# Designing a nanobody against a TfoX N-terminal domain-containing protein

## The starting design

The starting design was a nanobody (VHH) that sat against a largely helical face of a TfoX N-terminal domain-containing protein from a Thermoplasmata archaeon. All structures and outcomes described here were computed, and none was checked by experiment.

Target sequence: MKLYHEERMDPIREAFEADVLLMPDVFPRKMMGCPCYMAGNKMFATIEDDAIVITKLGEEDRETLMAEHDAGPFTHGTKVMSKWMKVPIEKEDDLDVILPFVVKSYEAAAKEYEAGR

Starting nanobody: QVQLQESGGGLVQAGGSLRLSCAGSGRTFDIRRMAWFRQAPGKEREFVSSIPWSVDVTVYRDSVKGRFTIARDNAANAVYLQMNSLKPEDTAVYYCAAAGRYDKQIYWGQGTQVTVSS

Modelled complex:
């Protein structure tokens, strides 16, 4: 099953990349056909279906994202990744309100990367 | 096409403040986001702060949180960076950047020097 829908999501991806690729040590990758974004070698976000998945948030930020931005746990097959937040995105401007959470995830990933260097 | 011009840099003592301005112009000013970056001698350019053109959701590099404040003035096509509690490590050329809403290009100013002495 295809998890990244280029025609619908490429405009969202381009806007997202304009927001994140200028931050230090951000590297785009493809994983299972989906764009993903690394701080060094530590993933902090990916794009799947009609959503941004934010992968390195603390509990308080995850709760806020679920309460205020229609986020939920990411699933892969039968496995629930409760610490990965899948946030539905309908249009480019929706990215603006979630960007602070993306940056927090990036900062956590970058700290892990620097610690393992 | 968007053109950006920074101003407000200078020499300041540690603990002092400066306010940078970035004026945007062009045939149309259709941007999604404005940002500040900086580059110290011998170092890579690094992100400082950004603000979307449509909402007040600001982003800061961790090392400047609580000391720097980004603001925008849509009517003036401008963004500002209020820098308080300046430290010698903030010494850099500060660049204004804008992300084009439709063309997806990043536009850069020429930079303004900020020098913080101890």
């Amino acid at each position: 099953m295809k998890l990244y829908h280029e025609e619908r999501m490429d405009p969202i991806r381009e806007a997202f990349e304009a927001d994140v690729l200028l931050m230090p040590d951000v590297f785009p990758r493809k994983m299972m056909g989906c764009p993903c974004y690394m701080a060094g070698n530590k993933m902090f976000a990916t794009i799947e279906d009609d959503a941004i998945v934010i992968t390195k948030l603390g509990e308080e930020d995850r709760e806020t994202l679920m309460a205020e931005h229609d986020a939920g746990p990411f699933t892969h097959g039968t496995k629930v990744m409760s610490k990965w937040m899948k946030v539905p995105i309908e249009k480019e401007d929706d990215l603006d309100v979630i960007l602070p959470f993306v940056v927090k995830s990036y900062e956590a990933a970058a700290k892990e990367y620097e610690a393992g260097r | 096409q968007v053109q950006l011009q920074e101003s407000g840099g200078g020499l300041v003592q540690a603990g002092g403040s400066l306010r940078l301005s970035c004026a945007g112009s062009g045939r149309t000013f259709d941007i999604r986001r404005m940002a500040w970056f900086r580059q110290a001698p011998g170092k890579e350019r690094e992100f400082v702060s950004s603000i979307p053109w449509s909402v007040d959701v600001t982003v800061y590099r961790d090392s400047v949180k609580g000391r720097f404040t980004i603001a925008r003035d849509n009517a003036a096509n401008a963004v500002y960076l209020q820098m308080n509690s300046l430290k010698p490590e903030d010494t850099a050329v500060y660049y204004c950047a804008a992300a084009g809403r439709y063309d997806k290009q990043i536009y850069w100013g020429q930079g303004t020097q900020v020098t913080v002495s101890s």

Numbering runs sequentially along each chain and follows no antibody scheme. The site had an acidic part, formed by the target's E14, D19, E92, D93 and D96, and a nonpolar part, formed by its loop residues L22 and M23 and helical residues L99, P100 and V103.

The binder met the acids with R32 and R33 in CDR1 and R101 and K104 in CDR3, while P52, S54 and V55 in CDR2 gathered around the target's D96. Its V57 and V59 covered the nonpolar helical residues. Framework residues F37, F47 and W108, together with I106 in CDR3, lay against the target's loop. Every replacement below was made in the binder, on the running best at the time.

## R33K + K104H

R33 in CDR1 had formed salt bridges with the target's D19 and D96, and K104 in CDR3 had rested on E14 and paired with E92. Replacing them with lysine and histidine gave a poorer predicted binder than the starting design.

The variant could not be placed reliably on the target. Lysine keeps arginine's charge with a different reach, whereas histidine is shorter than lysine and mostly neutral, so the pairing with E92 may have suffered. Neither replacement could be blamed individually.

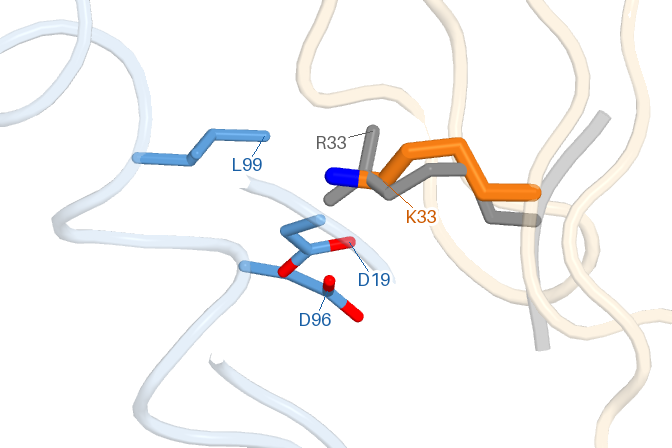
R33K beside the target's D19, D96 and L99, with the old side chain in gray, the new one in orange and target residues in blue. Throughout, dashed lines are the polar contacts of just the one model drawn; some don't hold up in repeat predictions, and the text doesn't count them.

## M34A + G100D

Neither M34 in CDR1 nor G100 in CDR3 had made a consistent contact with the target. With alanine and aspartate in their places, predicted affinity was higher, and this design became the running best.

The new residues made no lasting contact either, so the interface did not explain the gain. A smaller side chain at 34 or a less flexible backbone at 100 might have altered how the loops were held, but the two were never tried separately.

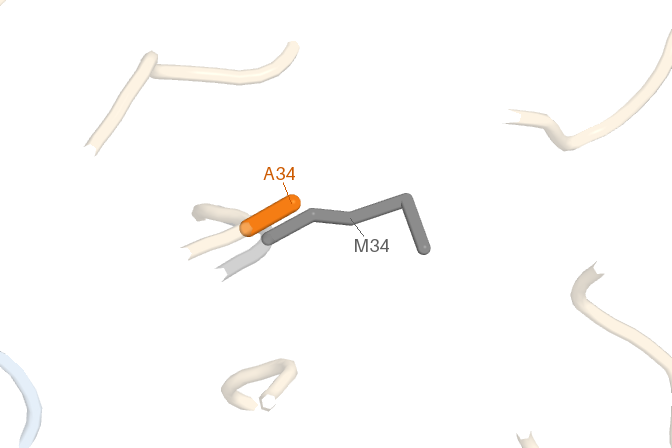
The M34A replacement, with no target residue near enough to be drawn.

## R32H + V57K

In the running best, R32 in CDR1 lay against the target's A15 and E92, formed salt bridges with D19 and D96, and hydrogen-bonded to the backbone of E92. V57 in CDR2 touched D96, V97 and P100. The design carrying histidine and lysine at these positions was a much poorer predicted binder.

No dependable pose emerged. Histidine lacks the length and steady charge needed to span the acids, and lysine brought a charge to a mostly nonpolar patch. Either could have caused the loss.

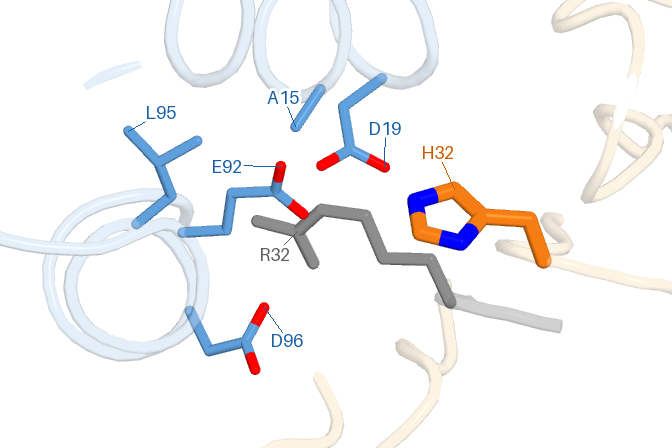
R32H among the target's A15, D19, E92, L95 and D96.

## S50G

S50 in CDR2 had only grazed the target's L99. Predicted affinity was lower with glycine there.

The model found no convincing placement for this variant. So faint a contact hardly accounted for that, and the added backbone flexibility of glycine may instead have loosened the base of CDR2.

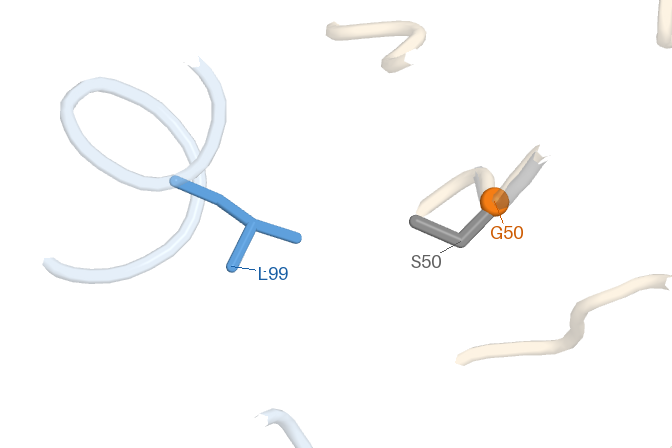
S50G near the target's L99, with the variant laid onto the earlier design's pose.

## S50F

The same serine, at the edge of the target's L99, was next replaced with phenylalanine. The result was a poorer predicted binder than the running best.

The ring did reach the target's L22, L99 and V103, but the nanobody shifted. Although the binder's S54 gained a hydrogen bond to D96 and its I106 met L21, R32 lost its contact with A15, its bond to the E92 backbone and its salt bridge with D96. The new nonpolar packing apparently cost more than it returned. Serine may have suited this position by being compact without being as flexible as glycine.

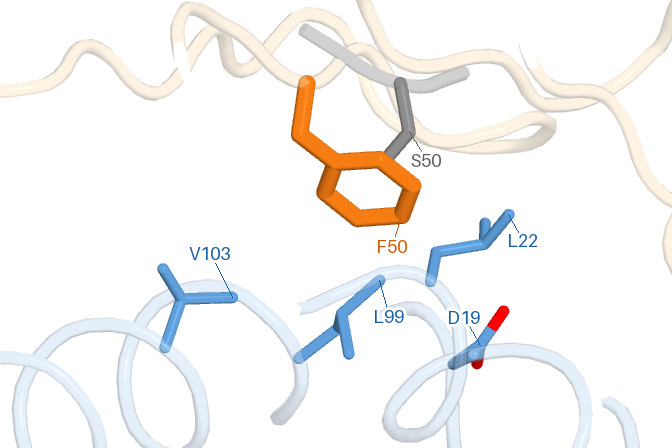
S50F with the target's D19, L22, L99 and V103.

## V55D + K104H

V55 in CDR2 had rested against the target's D96, and K104 had formed a salt bridge with E92. Changing them to aspartate and histidine lowered predicted affinity.

The pose was too uncertain to read contacts from. An aspartate beside D96 would be expected to repel it, and histidine would probably weaken the link to E92. K104H had now appeared in two unfavorable pairs, but never alone, so its share remained unknown.

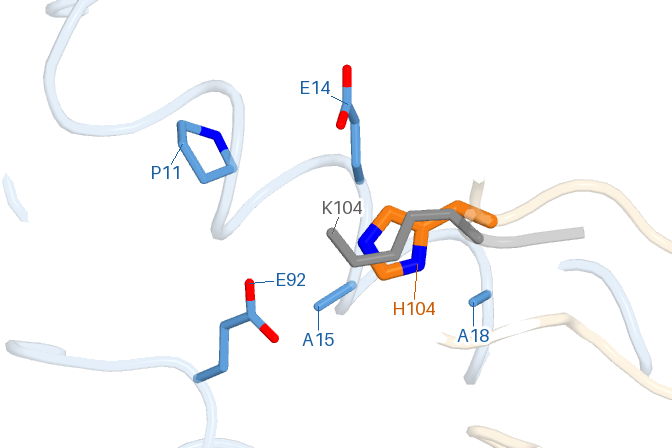
K104H near the target's P11, E14, A15, A18 and E92.

## R32N

This design replaced only R32, which had linked the target's D19 and D96 while touching A15 and E92. With asparagine, predicted affinity was lower.

N32 just brushed A15, and the salt bridges and backbone hydrogen bond were gone. The binder's K104 picked up a contact with E14, which did not make up the difference. A short, neutral amide seemed unable to stand in for a long, positive side chain among these acids.

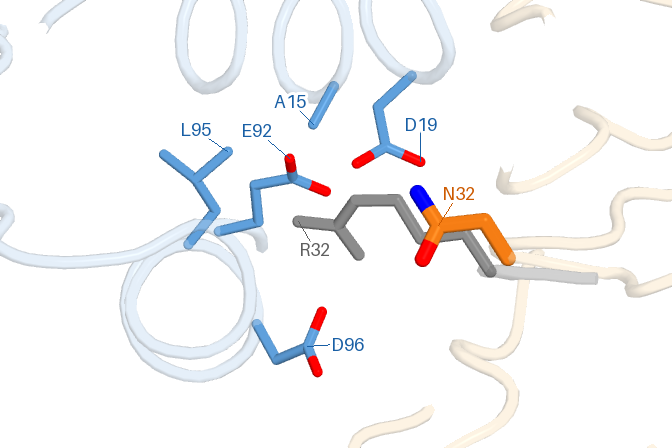
R32N with the target's A15, D19, E92, L95 and D96.

## R33V

R33 had lain against the target's D19 and L99 and formed salt bridges with D19 and D96, the same acids that R32 engaged. Valine here made a much better predicted binder, which became the running best with M34A and G100D retained.

V33 simply packed against D19, and the pose moved. The binder's R32 now lay along D19 and hydrogen-bonded to the backbone of A15 in place of E92, while F47 gained contact with L22. P52 left D96, and V57 left V97.

One plausible reading was that neighboring arginines had crowded the same acids, and that a compact residue at 33 let R32 and the framework settle more favorably. Lysine, tried earlier in a pair, would have kept both the charge and much of the length.

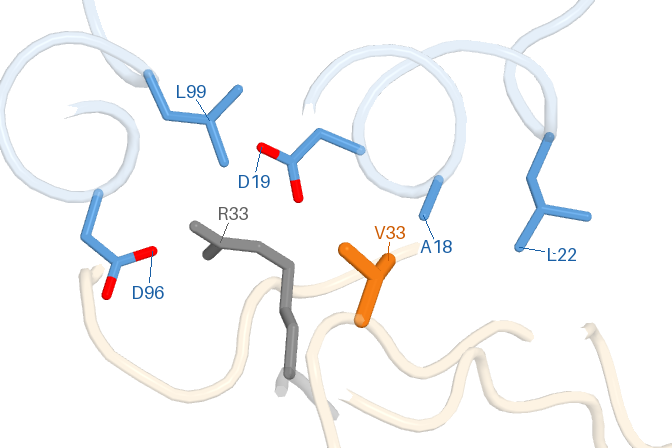
R33V beside the target's A18, D19, L22, D96 and L99.

## R32F

In the new pose, R32 touched the target's A15 and D19, bonded to the A15 backbone and kept its salt bridges with D19 and D96. Predicted affinity was far lower when phenylalanine took its place.

The variant had no well-defined position on the target. An aromatic ring supplies bulk but can form neither salt bridges nor comparable hydrogen bonds, so it probably left the acids without a partner.

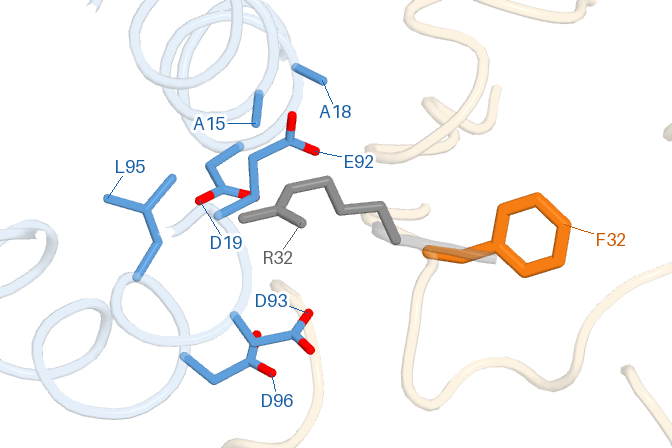
R32F amid the target's A15, A18, D19, E92, D93, L95 and D96.

## K104G

K104 now stretched across the target's E14, A15 and A18 and paired with E92. Removing its side chain produced a poorer predicted binder.

G104 was only faintly in touch with E14 and A18. The binder's R32 and A99 moved against A18, but R32 lost its hydrogen bond to the A15 backbone, and V55 came away from L99 and P100. Lysine likely served twice over, covering the helix with its carbon chain and meeting E92 with its charged tip. The histidine tried earlier would have done neither as well.

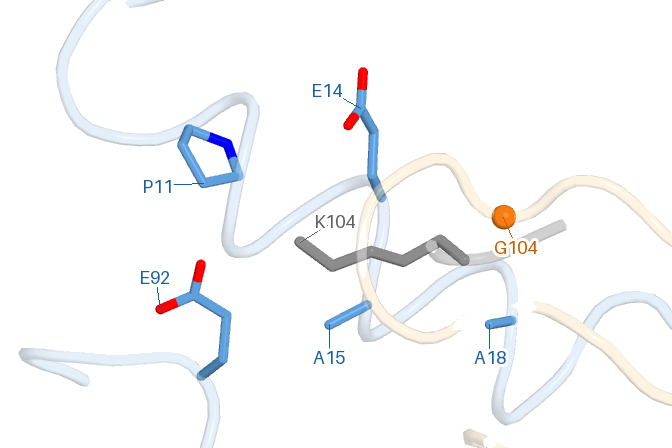
K104G near the target's P11, E14, A15, A18 and E92.

## V33R + A99Y

V33 had packed against the target's D19, and A99 in CDR3 had made a marginal contact with A18. With arginine and tyrosine at these positions, the design was a much poorer predicted binder.

R33 recovered its salt bridges with D19 and D96 and touched L99, Y99 settled on A18, and the binder's K104 paired with E14. The pose shifted, however, taking F47 off L22 and V55 off L99 and P100. The additional salt bridges seemed a poor exchange for that packing. This agreed with the earlier result at 33, although the tyrosine may also have contributed.

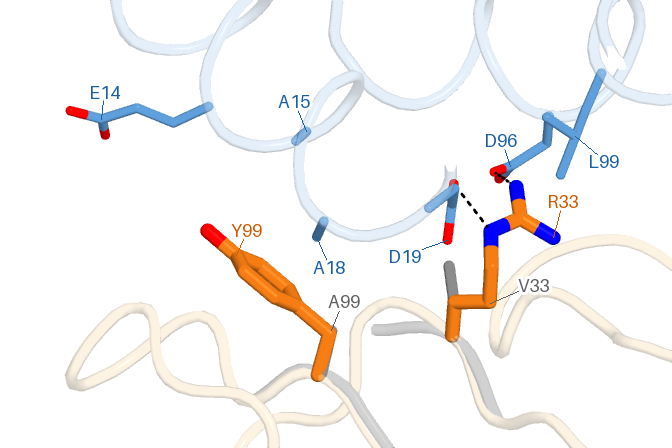
V33R + A99Y with the target's E14, A15, A18, D19, D96 and L99, the old binder laid onto the new pose.

## R101K

R101 in CDR3 had formed salt bridges with the target's D93 and D96. Predicted affinity was essentially unchanged with lysine, and the running best kept its arginine.

K101 lost those pairings and only skimmed E92, while the binder's R32 stopped packing against D19. The salt bridges at 101 therefore seemed dispensable, perhaps because a positive charge near the acidic patch was sufficient. No neutral residue was tried there to test that idea.

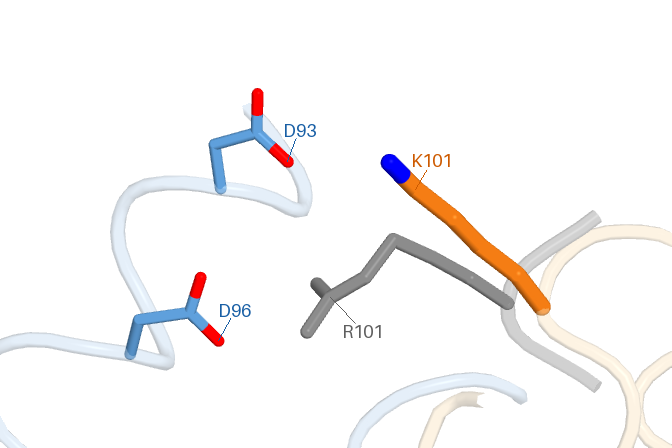
R101K near the target's D93 and D96.

## R32Y

Tyrosine was the next replacement for R32, the partner of the target's D19, D96 and A15 backbone. This design had far lower predicted affinity than the running best.

The model could not settle on a trustworthy pose. Tyrosine's hydroxyl can donate a hydrogen bond, but it sits on a rigid, uncharged ring. Together with the asparagine, phenylalanine and paired histidine variants, this suggested that polarity or size alone could not replace arginine's reach and charge.

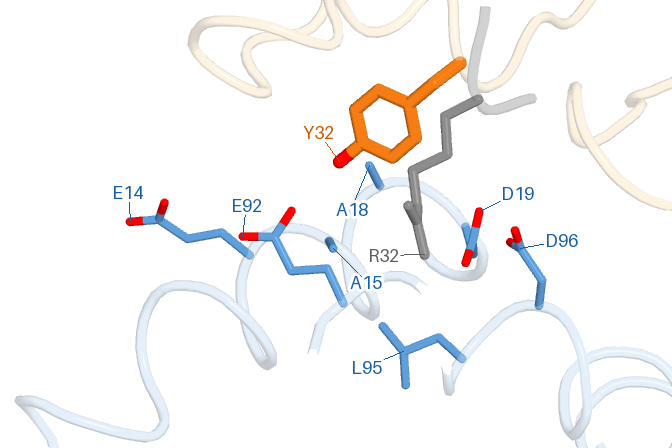
R32Y among the target's E14, A15, A18, D19, E92, L95 and D96.

## V33R + S54K

V33 had rested on the target's D19, while S54 in CDR2 had touched D96 and hydrogen-bonded to it. Introducing arginine and lysine together made a much poorer predicted binder.

R33 packed against D19 and L22 and bound D19 through both a salt bridge and a backbone hydrogen bond. K54 barely reached D93 and D96. Arginine at 33 again accompanied a large loss despite its contacts, which cast suspicion on it, though this pair could not separate the two replacements.

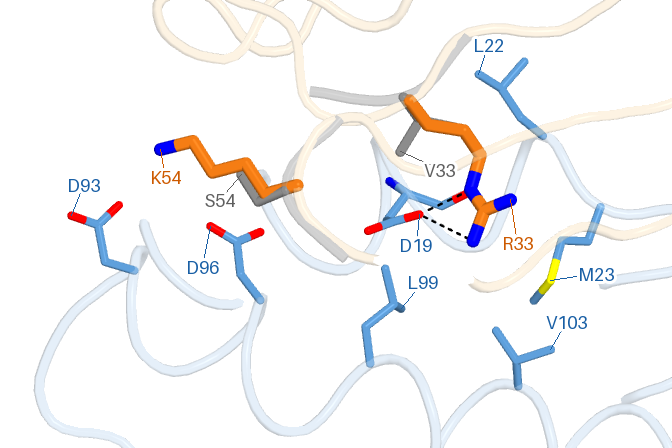
V33R + S54K with the target's D19, L22, M23, D93, D96, L99 and V103.

## V59Y + A99M

V59 in CDR2 had packed against the target's M23, and A99 had lightly touched A18. Predicted affinity was much lower with tyrosine and methionine in their places.

No reliable complex was obtained. Both replacements added bulk where small residues faced the target, and either may have prevented a close approach. Both designs that enlarged A99 had fared badly, but each carried another replacement.

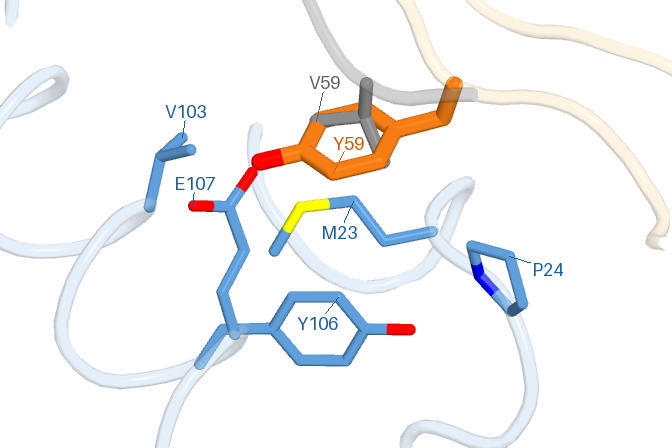
V59Y beside the target's M23, P24, V103, Y106 and E107.

## S54K

Here S54, the hydrogen-bond partner of the target's D96, was replaced with lysine while V33 stayed in place. The design was a better predicted binder and became the running best.

K54 packed against D96 without the serine's hydrogen bond or a salt bridge of its own. The binder's R32 gained a salt bridge with D93 and lost its packing against D19. The benefit may have come from that adjustment or from added positive charge near the acids. Because S54K helped alone, the large loss with V33R + S54K pointed to the arginine at 33, by itself or in combination with the lysine.

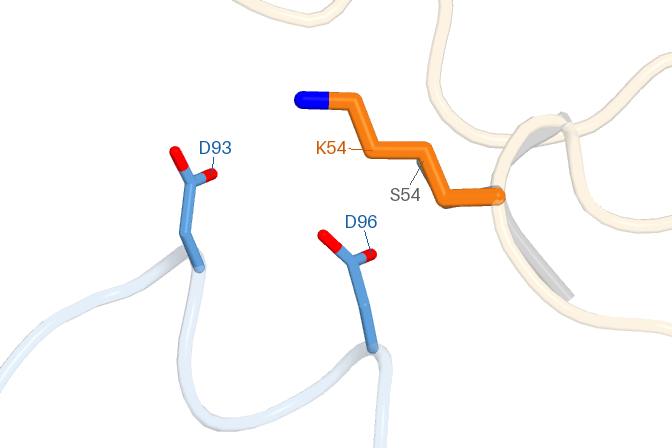
S54K near the target's D93 and D96.

## V59A

V59 now lay against both M23 and V103 of the target. Trimming it to alanine gave far lower predicted affinity.

A59 had no persistent contact with the target. Valine's branched side chain probably filled the space between the loop and the helix, which a methyl group could not. With the paired tyrosine variant also unfavorable, a medium-sized nonpolar residue appeared to fit best.

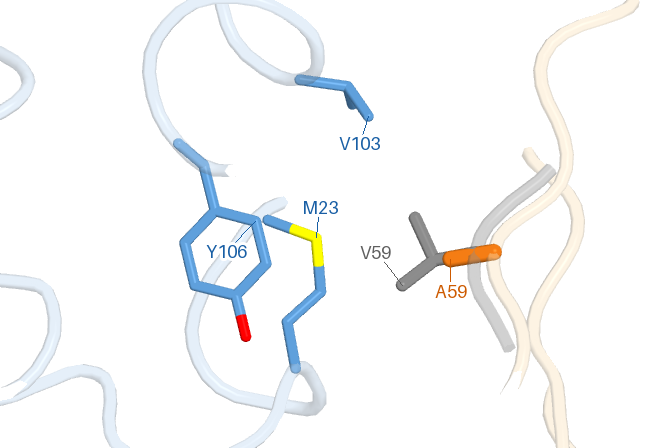
V59A with the target's M23, V103 and Y106.

## The final design

The best design overall carried R33V + M34A + S54K + G100D. It was a much better predicted binder than the starting design, and its interface was modelled with confidence.

Final nanobody: QVQLQESGGGLVQAGGSLRLSCAGSGRTFDIRVAAWFRQAPGKEREFVSSIPWKVDVTVYRDSVKGRFTIARDNAANAVYLQMNSLKPEDTAVYYCAAADRYDKQIYWGQGTQVTVSS

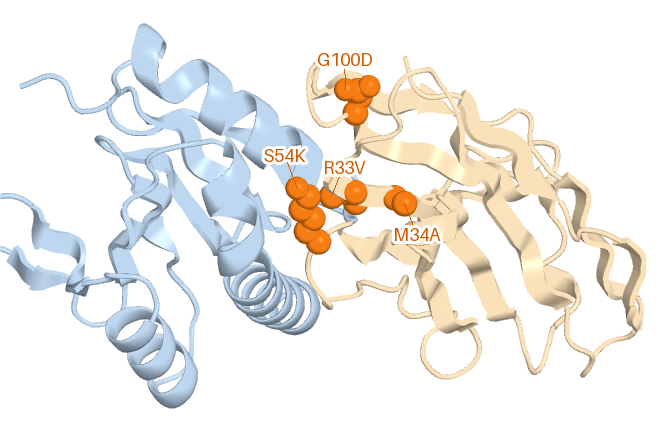
The whole final complex, with the target in pale blue, the binder in pale orange and the side chains that differ from the start as orange spheres.

## What this target wants from a binder

The predictions favored well-placed positive charge over sheer number of salt bridges. The binder's R32 was central, pairing with the target's D19, D93 and D96 and bonding to the A15 backbone, and no replacement tried there matched it. Beside it, compact valine was strongly preferred to arginine at 33. Lysine was favored at 104, where it covered E14, A15 and A18 and reached E92, and at 54, against D96. Position 101 accepted either arginine or lysine.

On the nonpolar side, the predictions favored valine at 59, between the target's M23 and V103. The binder's F37, F47 and I106 covered L22, with F47 extending to M23 and P24, while P52, V55 and V57 lay along L99, P100 and V103. Most of these supporting residues were never varied. A34 and D100 were favored as a pair, for reasons the contacts did not reveal.

The predictions argued against neutral or aromatic residues at 32, arginine at 33, glycine or phenylalanine at 50, alanine at 59 and glycine at 104. Aspartate at 55, lysine at 57, tyrosine at 59, bulky residues at 99 and histidine at 104 appeared only in unfavorable pairs, so the case against each was less certain.